Interviewer: The target is a DUF1858 domain-containing protein from Zhenpiania hominis, and the binder is a 79-residue minibinder. Structures and effects on binding alike are computed here, presumably reasonable guesses by a structure prediction model, and none of them has been measured.

Target sequence: MKKITREMLVCDILDINPQLEEIFIAHGMNCMGCPGSNAETLADAAEGHDVDLKKLLEDLNKANEFQA

Starting binder sequence: SSWSERLVAKVVRELRKNGVSEKTIKEAEATARSWIRELKAYIRRKNKDASPKEIRAMVVRIFRKMAKRLIRKIIAAQQ

The predicted pose of the binder on its target:
């Protein structure tokens, strides 16, 4: 199963597993309403939204591995 | 520009092919145009030395993924 990393673009993460959008929303990141975020790395998008990157990464990887 | 209009036309065609109402198609068209505009601005700011062709390639790559998700959500919402 592909591990999600801080260097991956948000759009690429969502293309791999669209169900992860729920995780972004839970952290306060509405990627459909913010097209610039889709062009950002996960790290940059989290910083721009004042989101805890470590927690976001943990939640994304847990959800992605569970769906495998 | 003509490449951005072609991207929007593809979204419209896919929605129409799937029986989406013209009202919803018009809303999606406006959204798509707004996204392309915003992506161009963002990518230019972050890539000051990039050529117009490089900017286009980046916009196209990212927009296609966003459009795919939008189309899927619209079609699913027709239930």
């Amino acid at each position: 199963m592909k591990k999600i990393t801080r260097e991956m673009l948000v759009c690429d993460i969502l293309d791999i597993n669209p169900q992860l959008e729920e995780i972004f929303i839970a952290h306060g990141m509405n990627c459909m309403g913010c097209p610039g975020s889709n062009a950002e790395t996960l790290a940059d998008a989290a910083e721009g939204h004042d989101v805890d990157l470590k927690k976001l990464l943990e939640d994304l990887n847990k959800a992605n591995e569970f769906q495998a | 520009s003509s490449w951005s209009e072609r991207l929007v036309a593809k979204v419209v065609r896919e929605l129409r092919k799937n029986g989406v109402s013209e009202k919803t198609i018009k809303e999606a068209e406006a959204t798509a145009r707004s996204w392309i505009r915003e992506l161009k601005a963002y990518i230019r700011r972050k890539n000051k030395d990039a050529s117009p062709k490089e900017i286009r390639a980046m916009v196209v790559r990212i927009f296609r993924k966003m459009a795919k998700r939008l189309i899927r959500k619209i079609i699913a919402a027709q239930q």

Interviewer: The first round changes the binder's Lys65 to His, in helix 3. How does it fare?

Designer: It scores far below the starting design, which stays the working design. Lys65 packs on the target's Cys11 and Asp15 and forms salt bridges with the target's Asp12 and Asp15. With His there, the model no longer places the residue reliably, so its new contacts can't be read. A likely reason is charge: Lys carries a full positive charge to set against two acids, while His is mostly neutral at ordinary pH.

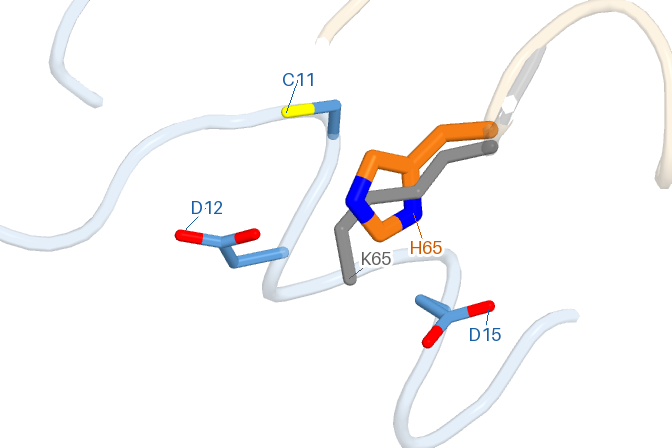
Lys65 to His on the binder (old side chain gray, new one orange), with the target's Cys11, Asp12 and Asp15 in blue. The close-ups each come from a single predicted structure, whose polar contacts are dashed; the text goes by what most predictions agree on, which may be fewer bonds.

Interviewer: Next is Leu39 to Lys, in the binder's helix 2. What does that substitution do?

Designer: It also lands far below the working design, so Leu39 stays. Leu39 rests against the target's Pro35, one greasy side chain on another. The model gives Lys39 no dependable position. Lys brings a charge to a spot where the only recorded partner is nonpolar, and that mismatch probably hurts.

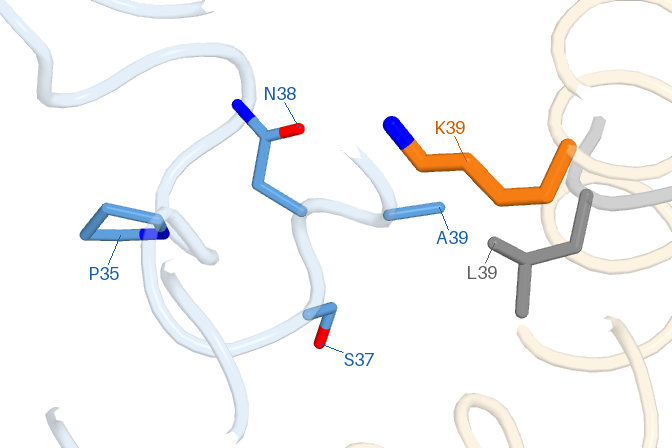
Leu39 to Lys on the binder, beside the target's Pro35, Ser37, Asn38 and Ala39.

Interviewer: Round three takes the binder's Lys68, in helix 3, to Thr. Better or worse?

Designer: Worse: it scores below the working design, though the drop is not among the largest. Lys68 makes a salt bridge with the target's Asp15. Thr68 is shorter and uncharged, and it holds no lasting contact with the target. Losing that charge pairing is the plausible cause.

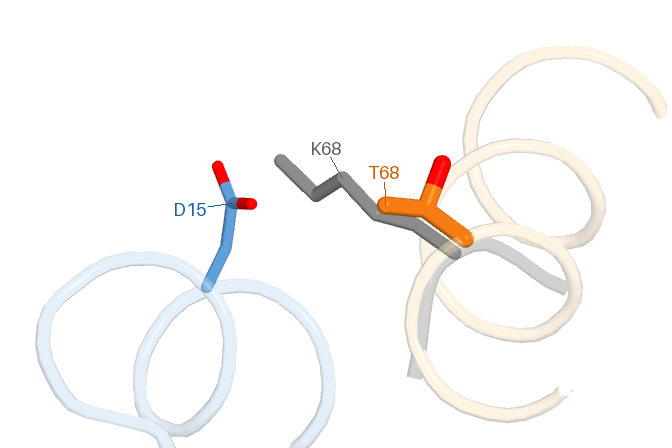
Lys68 to Thr on the binder, facing the target's Asp15.

Interviewer: Then comes Met66 to Lys, also in helix 3. What is the result?

Designer: Far below the working design, and Met66 is kept. Met66 packs on the target's Pro35 and Asn38. Lys66 has no trustworthy placement, so there are no new contacts to compare. Lys is about as long as Met but charged, which suggests that this spot wants a nonpolar side chain.

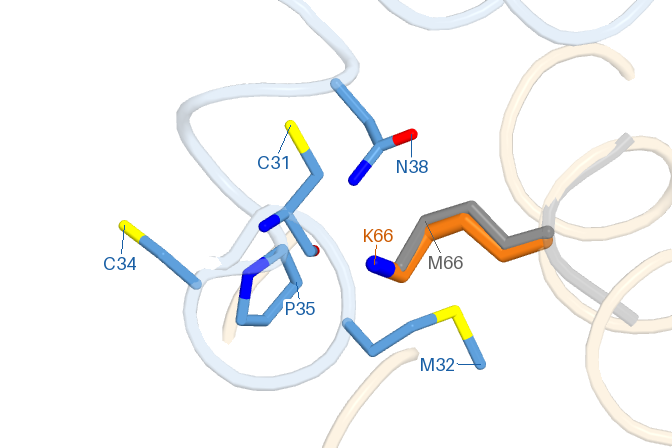
Met66 to Lys on the binder, laid onto the earlier design's pose, near the target's Cys31, Met32, Cys34, Pro35 and Asn38.

Interviewer: The fifth round returns to the binder's Lys65, this time with Arg. Does the positive charge carry it?

Designer: Not enough: it scores below the working design, though by less than His did at this position. Lys65 has its packing on the target's Cys11 and its salt bridges to Asp12 and Asp15; Arg65 isn't placed with any confidence. The charge is the same, so charge alone doesn't seem to be sufficient. Arg's bulkier end may suit the site less well.

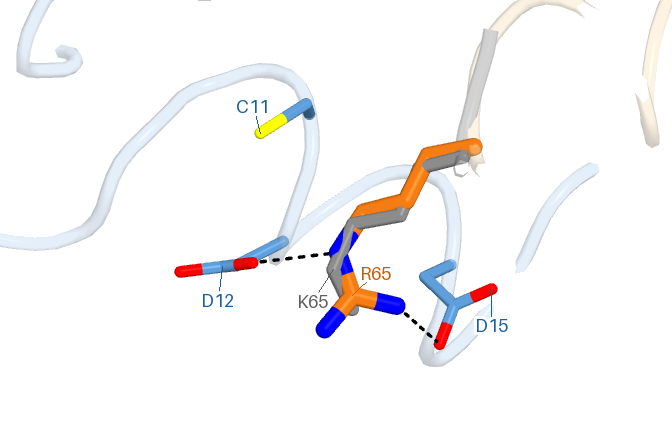
Lys65 to Arg on the binder, with the target's Cys11, Asp12 and Asp15.

Interviewer: Now Ile62 to Gly, one helix turn or so before Lys65. How does the design score?

Designer: Far below the working design. Ile62 packs on three target residues, Cys11, Asn38 and Ala39. Gly has no side chain to cover them, and the model can't settle the residue's position. The loss of nonpolar bulk is the simplest explanation, and Gly also tends to loosen a helix.

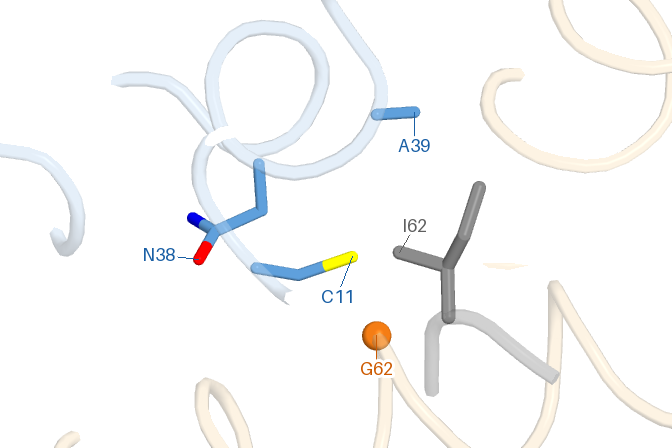
Ile62 to Gly on the binder, against the target's Cys11, Asn38 and Ala39.

Interviewer: Round seven is Arg61 to Thr, again in helix 3. What happens?

Designer: It scores below the working design, so Arg61 remains. Arg61 forms a salt bridge with the target's Asp12, while Thr61 keeps no stable hold on the target. The binder's Lys65 also loses its salt bridge with the target's Asp15. Removing a positive charge opposite an acid likely accounts for at least part of the drop.

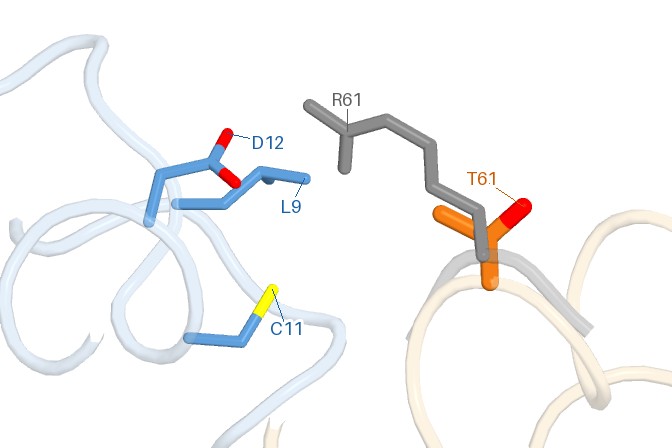
Arg61 to Thr on the binder, with the target's Leu9, Cys11 and Asp12.

Interviewer: Next, the binder's Trp35 to Ile, in helix 2. Where does that leave the design?

Designer: Above the working design, so Ile35 is carried forward. Trp35 packs on the target's Met32 and Pro35; Ile35 keeps only Pro35. Elsewhere, the binder's Met66 picks up the target's Met32, and the binder's Arg72 now packs on the target's Pro18. A smaller side chain may let the neighbors settle closer, with Met66 taking over the contact that Trp35 gave up.

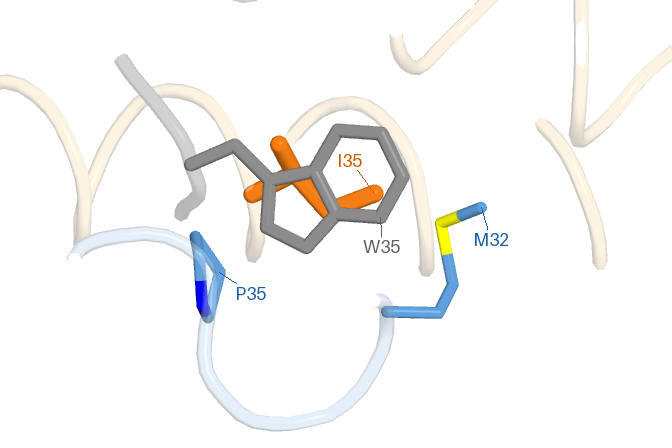
Trp35 to Ile on the binder, beside the target's Met32 and Pro35.

Interviewer: With Ile35 in place, Ile62 is changed to Thr. Does the score move?

Designer: Hardly: it comes out level with the working design, and Ile62 is retained. Thr62 touches the same target residues, Cys11, Asn38 and Ala39. Nearby, the binder's Ile43 gains packing on the target's Ala39, while Arg72 loses Pro18. Thr is similar in shape to Ile but more polar, so the site appears to tolerate some polarity as long as the side chain is still there to fill it.

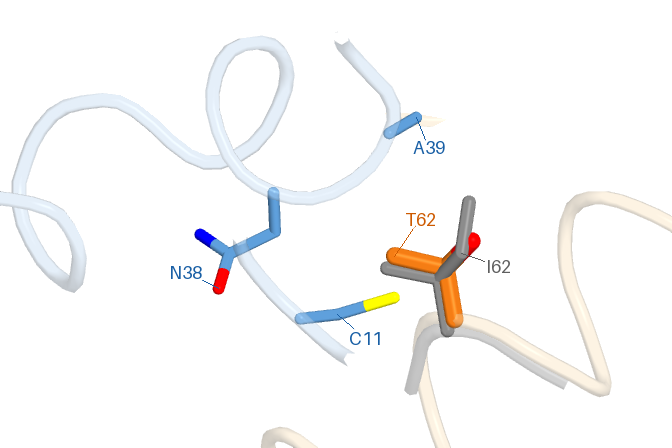
Ile62 to Thr on the binder, against the target's Cys11, Asn38 and Ala39.

Interviewer: Arg61 comes up again, now changed to Lys. What does the prediction say?

Designer: Below the working design. Arg61 pairs with the target's Asp12, but Lys61 makes no steady contact, even though it is positively charged too. Since Thr also did worse here, the position seems to need more than a charge; Arg's larger, differently shaped end group may be what keeps the pairing.

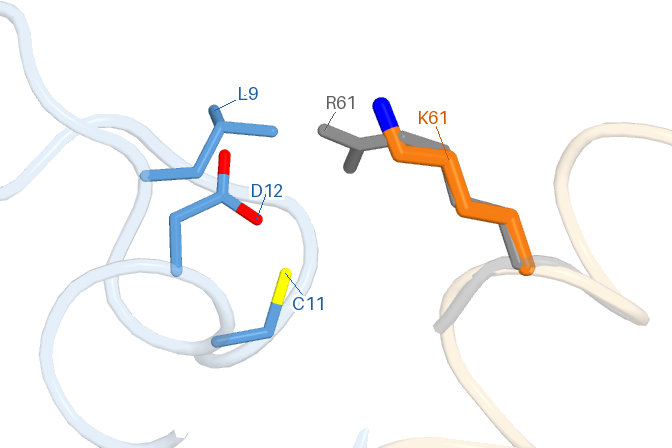
Arg61 to Lys on the binder, with the target's Leu9, Cys11 and Asp12.

Interviewer: What about Arg69 to Met, further along helix 3?

Designer: That scores below the working design as well. Arg69 packs on the target's Leu14 and hydrogen-bonds to its Asn38. Met69 gives up both and leans instead on the target's Pro18, Glu21 and Met32. So it touches more residues and still does worse. Met can't replace the hydrogen bond, and that may outweigh the extra packing.

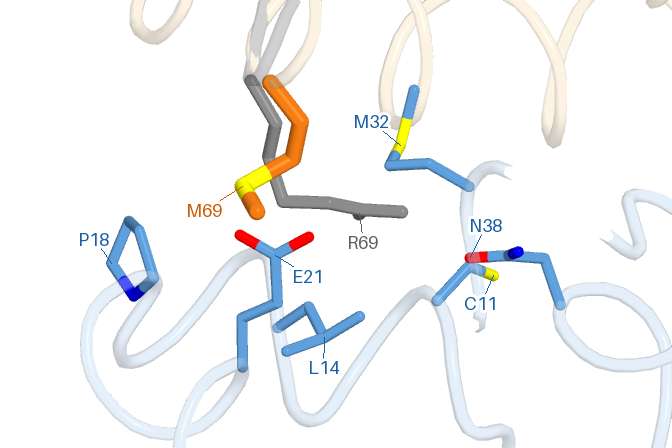
Arg69 to Met on the binder, with the target's Cys11, Leu14, Pro18, Glu21, Met32 and Asn38.

Interviewer: Back in helix 2, Leu39 is changed to Tyr. How does it do?

Designer: Far below the working design, like the Lys tried there earlier. Leu39's contact is the target's Pro35, and Tyr39 can't be placed confidently. Tyr is larger and carries a hydroxyl, so it may be too big for the space, too polar for it, or both.

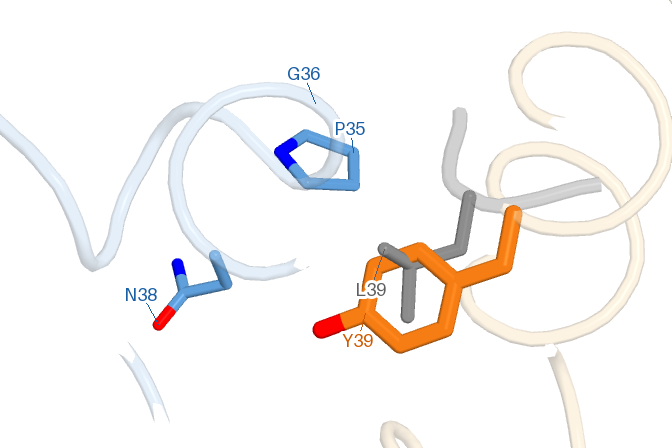
Leu39 to Tyr on the binder, near the target's Pro35, Gly36 and Asn38.

Interviewer: And Ile35, the residue carried forward, changed to Phe?

Designer: Far below the working design, so Ile35 holds its place. Ile35 packs on the target's Pro35, whereas the model has no firm position for Phe35. Phe is nonpolar too, so greasiness isn't the issue. Its bulky, flat ring may simply fit less well.

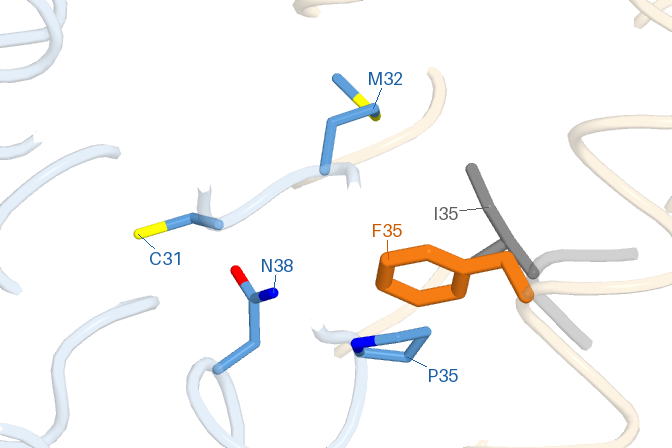
Ile35 to Phe on the binder, with the target's Cys31, Met32, Pro35 and Asn38.

Interviewer: The same position is then given Leu, which is the same size as Ile. Is that close enough?

Designer: No, it scores below the working design. Both side chains pack on the target's Pro35, so the contacts don't explain the drop. The two differ only in where they branch, which hints that shape matters here, but that is as far as the evidence goes.

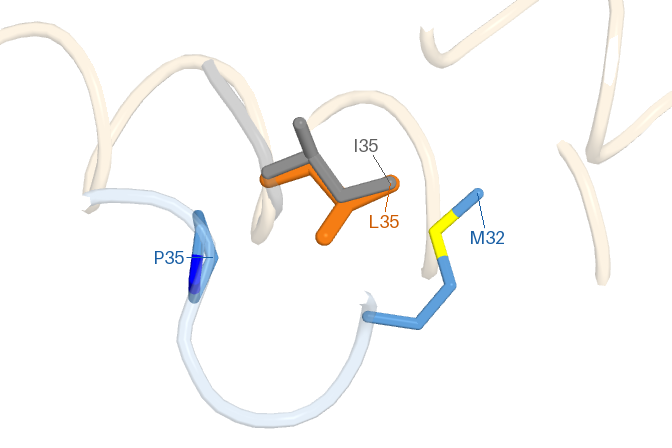
Ile35 to Leu on the binder, beside the target's Met32 and Pro35.

Interviewer: Lys68 returns, this time changed to His. What is the outcome?

Designer: Far below the working design, a bigger fall than Thr gave. The salt bridge from Lys68 to the target's Asp15 goes, and His68 finds no lasting contact in its place. A weakened positive charge fits both results, though it doesn't tell us why His fares worse than Thr.

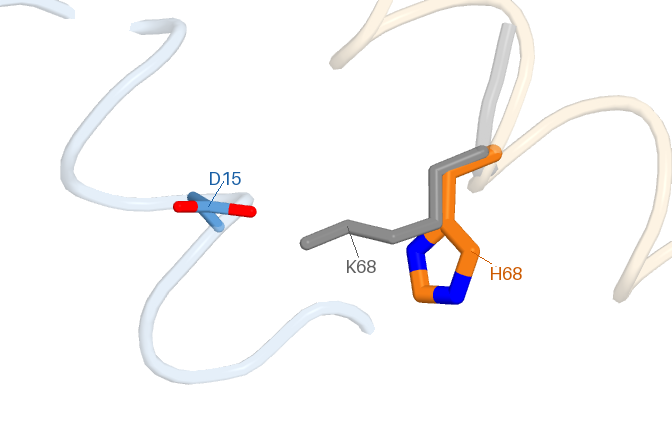
Lys68 to His on the binder, facing the target's Asp15.

Interviewer: Next is Tyr42 to His, in helix 2. Does the design gain or lose?

Designer: It gains: it scores above the working design, and His42 is carried forward along with Ile35. Tyr42 packs on the target's Gly36, Ala39 and Glu40 and hydrogen-bonds to Glu40. His42 drops Ala39 and that hydrogen bond, keeps its packing on Gly36 and Glu40, and bonds through its side chain to the backbone of Gly36. A smaller, polar ring seems to suit this stretch, perhaps because it can reach that backbone.

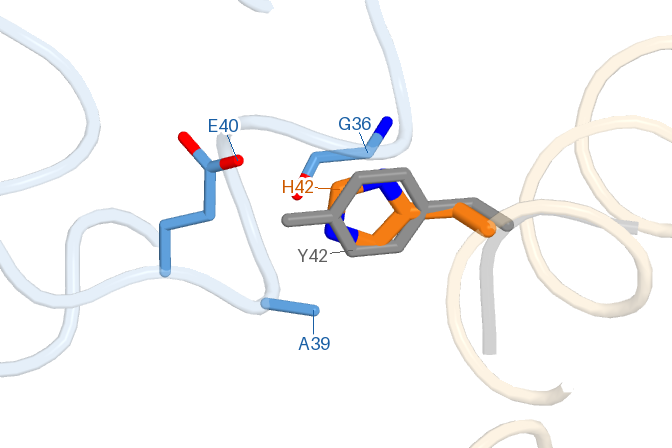
Tyr42 to His on the binder, with the target's Gly36, Ala39 and Glu40.

Interviewer: Arg61 is now changed to Tyr. How does that compare?

Designer: It falls far below the working design. Arg61's salt bridge with the target's Asp12 has no counterpart, since Tyr61 is uncharged and gets no reliable placement. An aromatic ring doesn't appear to make up for the missing charge.

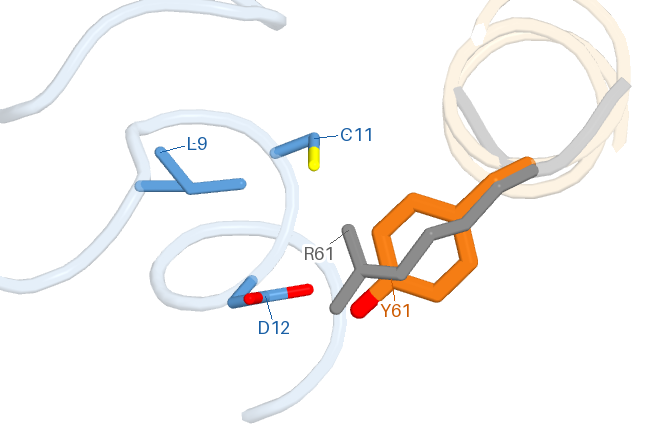
Arg61 to Tyr on the binder, laid onto the earlier design's pose, with the target's Leu9, Cys11 and Asp12.

Interviewer: And Ile62 to Val, at the position already tried with Gly and Thr?

Designer: It scores above the working design, so Val62 is kept. Val62 packs on the same target residues as Ile62: Cys11, Asn38 and Ala39. The contact list therefore doesn't account for the gain. Val is slightly smaller and still nonpolar, which may make for an easier fit.

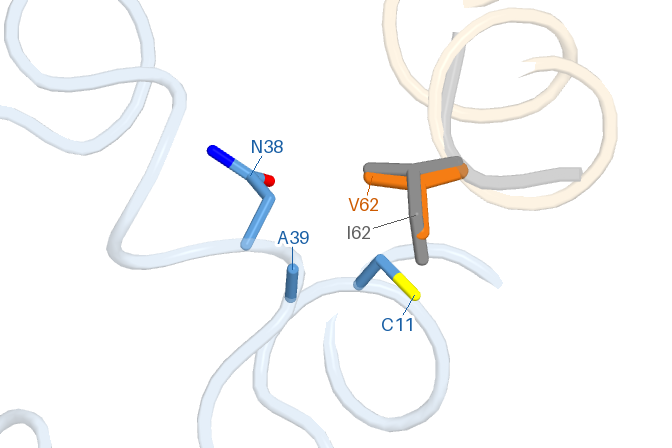
Ile62 to Val on the binder, against the target's Cys11, Asn38 and Ala39.

Interviewer: That was the last round. Which design stands at the end?

Designer: The one carrying Ile35, His42 and Val62. It is predicted to score far above the starting design, and the model is confident of its interface.

Final binder sequence: SSWSERLVAKVVRELRKNGVSEKTIKEAEATARSIIRELKAHIRRKNKDASPKEIRAMVVRVFRKMAKRLIRKIIAAQQ

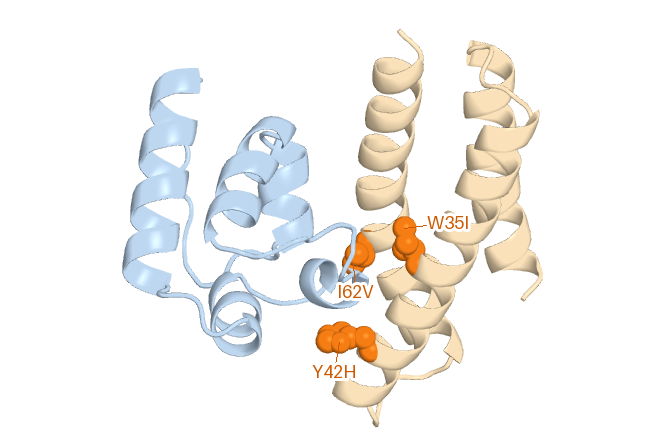
The whole final complex, target pale blue and binder pale orange, with the side chains that differ from the start as orange spheres.

Interviewer: So what does this target want from a binder?

Designer: The predictions favor two kinds of surface side by side. Opposite the target's acids, Asp12 and Asp15, they favor positive side chains on helix 3, and specific ones: Arg at 61, where Lys, Thr and Tyr all do worse, and Lys at 65, where Arg and His do. At 68, Lys does better than Thr or His; Arg is untested there. Arg69 is also worth keeping over Met, for its contacts with the target's Leu14 and Asn38.

Around the target's Pro35, they favor nonpolar side chains of the right shape. Ile at 35 beats Trp, Phe and Leu; Leu at 39 beats Lys and Tyr; Met at 66 beats Lys. Against the target's Cys11, Asn38 and Ala39, position 62 wants a modest, branched side chain: Val does best, Ile and Thr come out about even, and Gly fails badly. Near the target's Gly36 and Glu40, His at 42 is preferred to Tyr, the only comparison made there.

What to avoid, then, is trading away the charges that face the acids, putting a charge at 39 or 66, adding aromatic bulk at 35 or 39, and emptying position 62. Counting contacts is not a safe guide either: Met69 touches more residues and scores lower, while Leu35 and Val62 keep the same partners as Ile and move in opposite directions.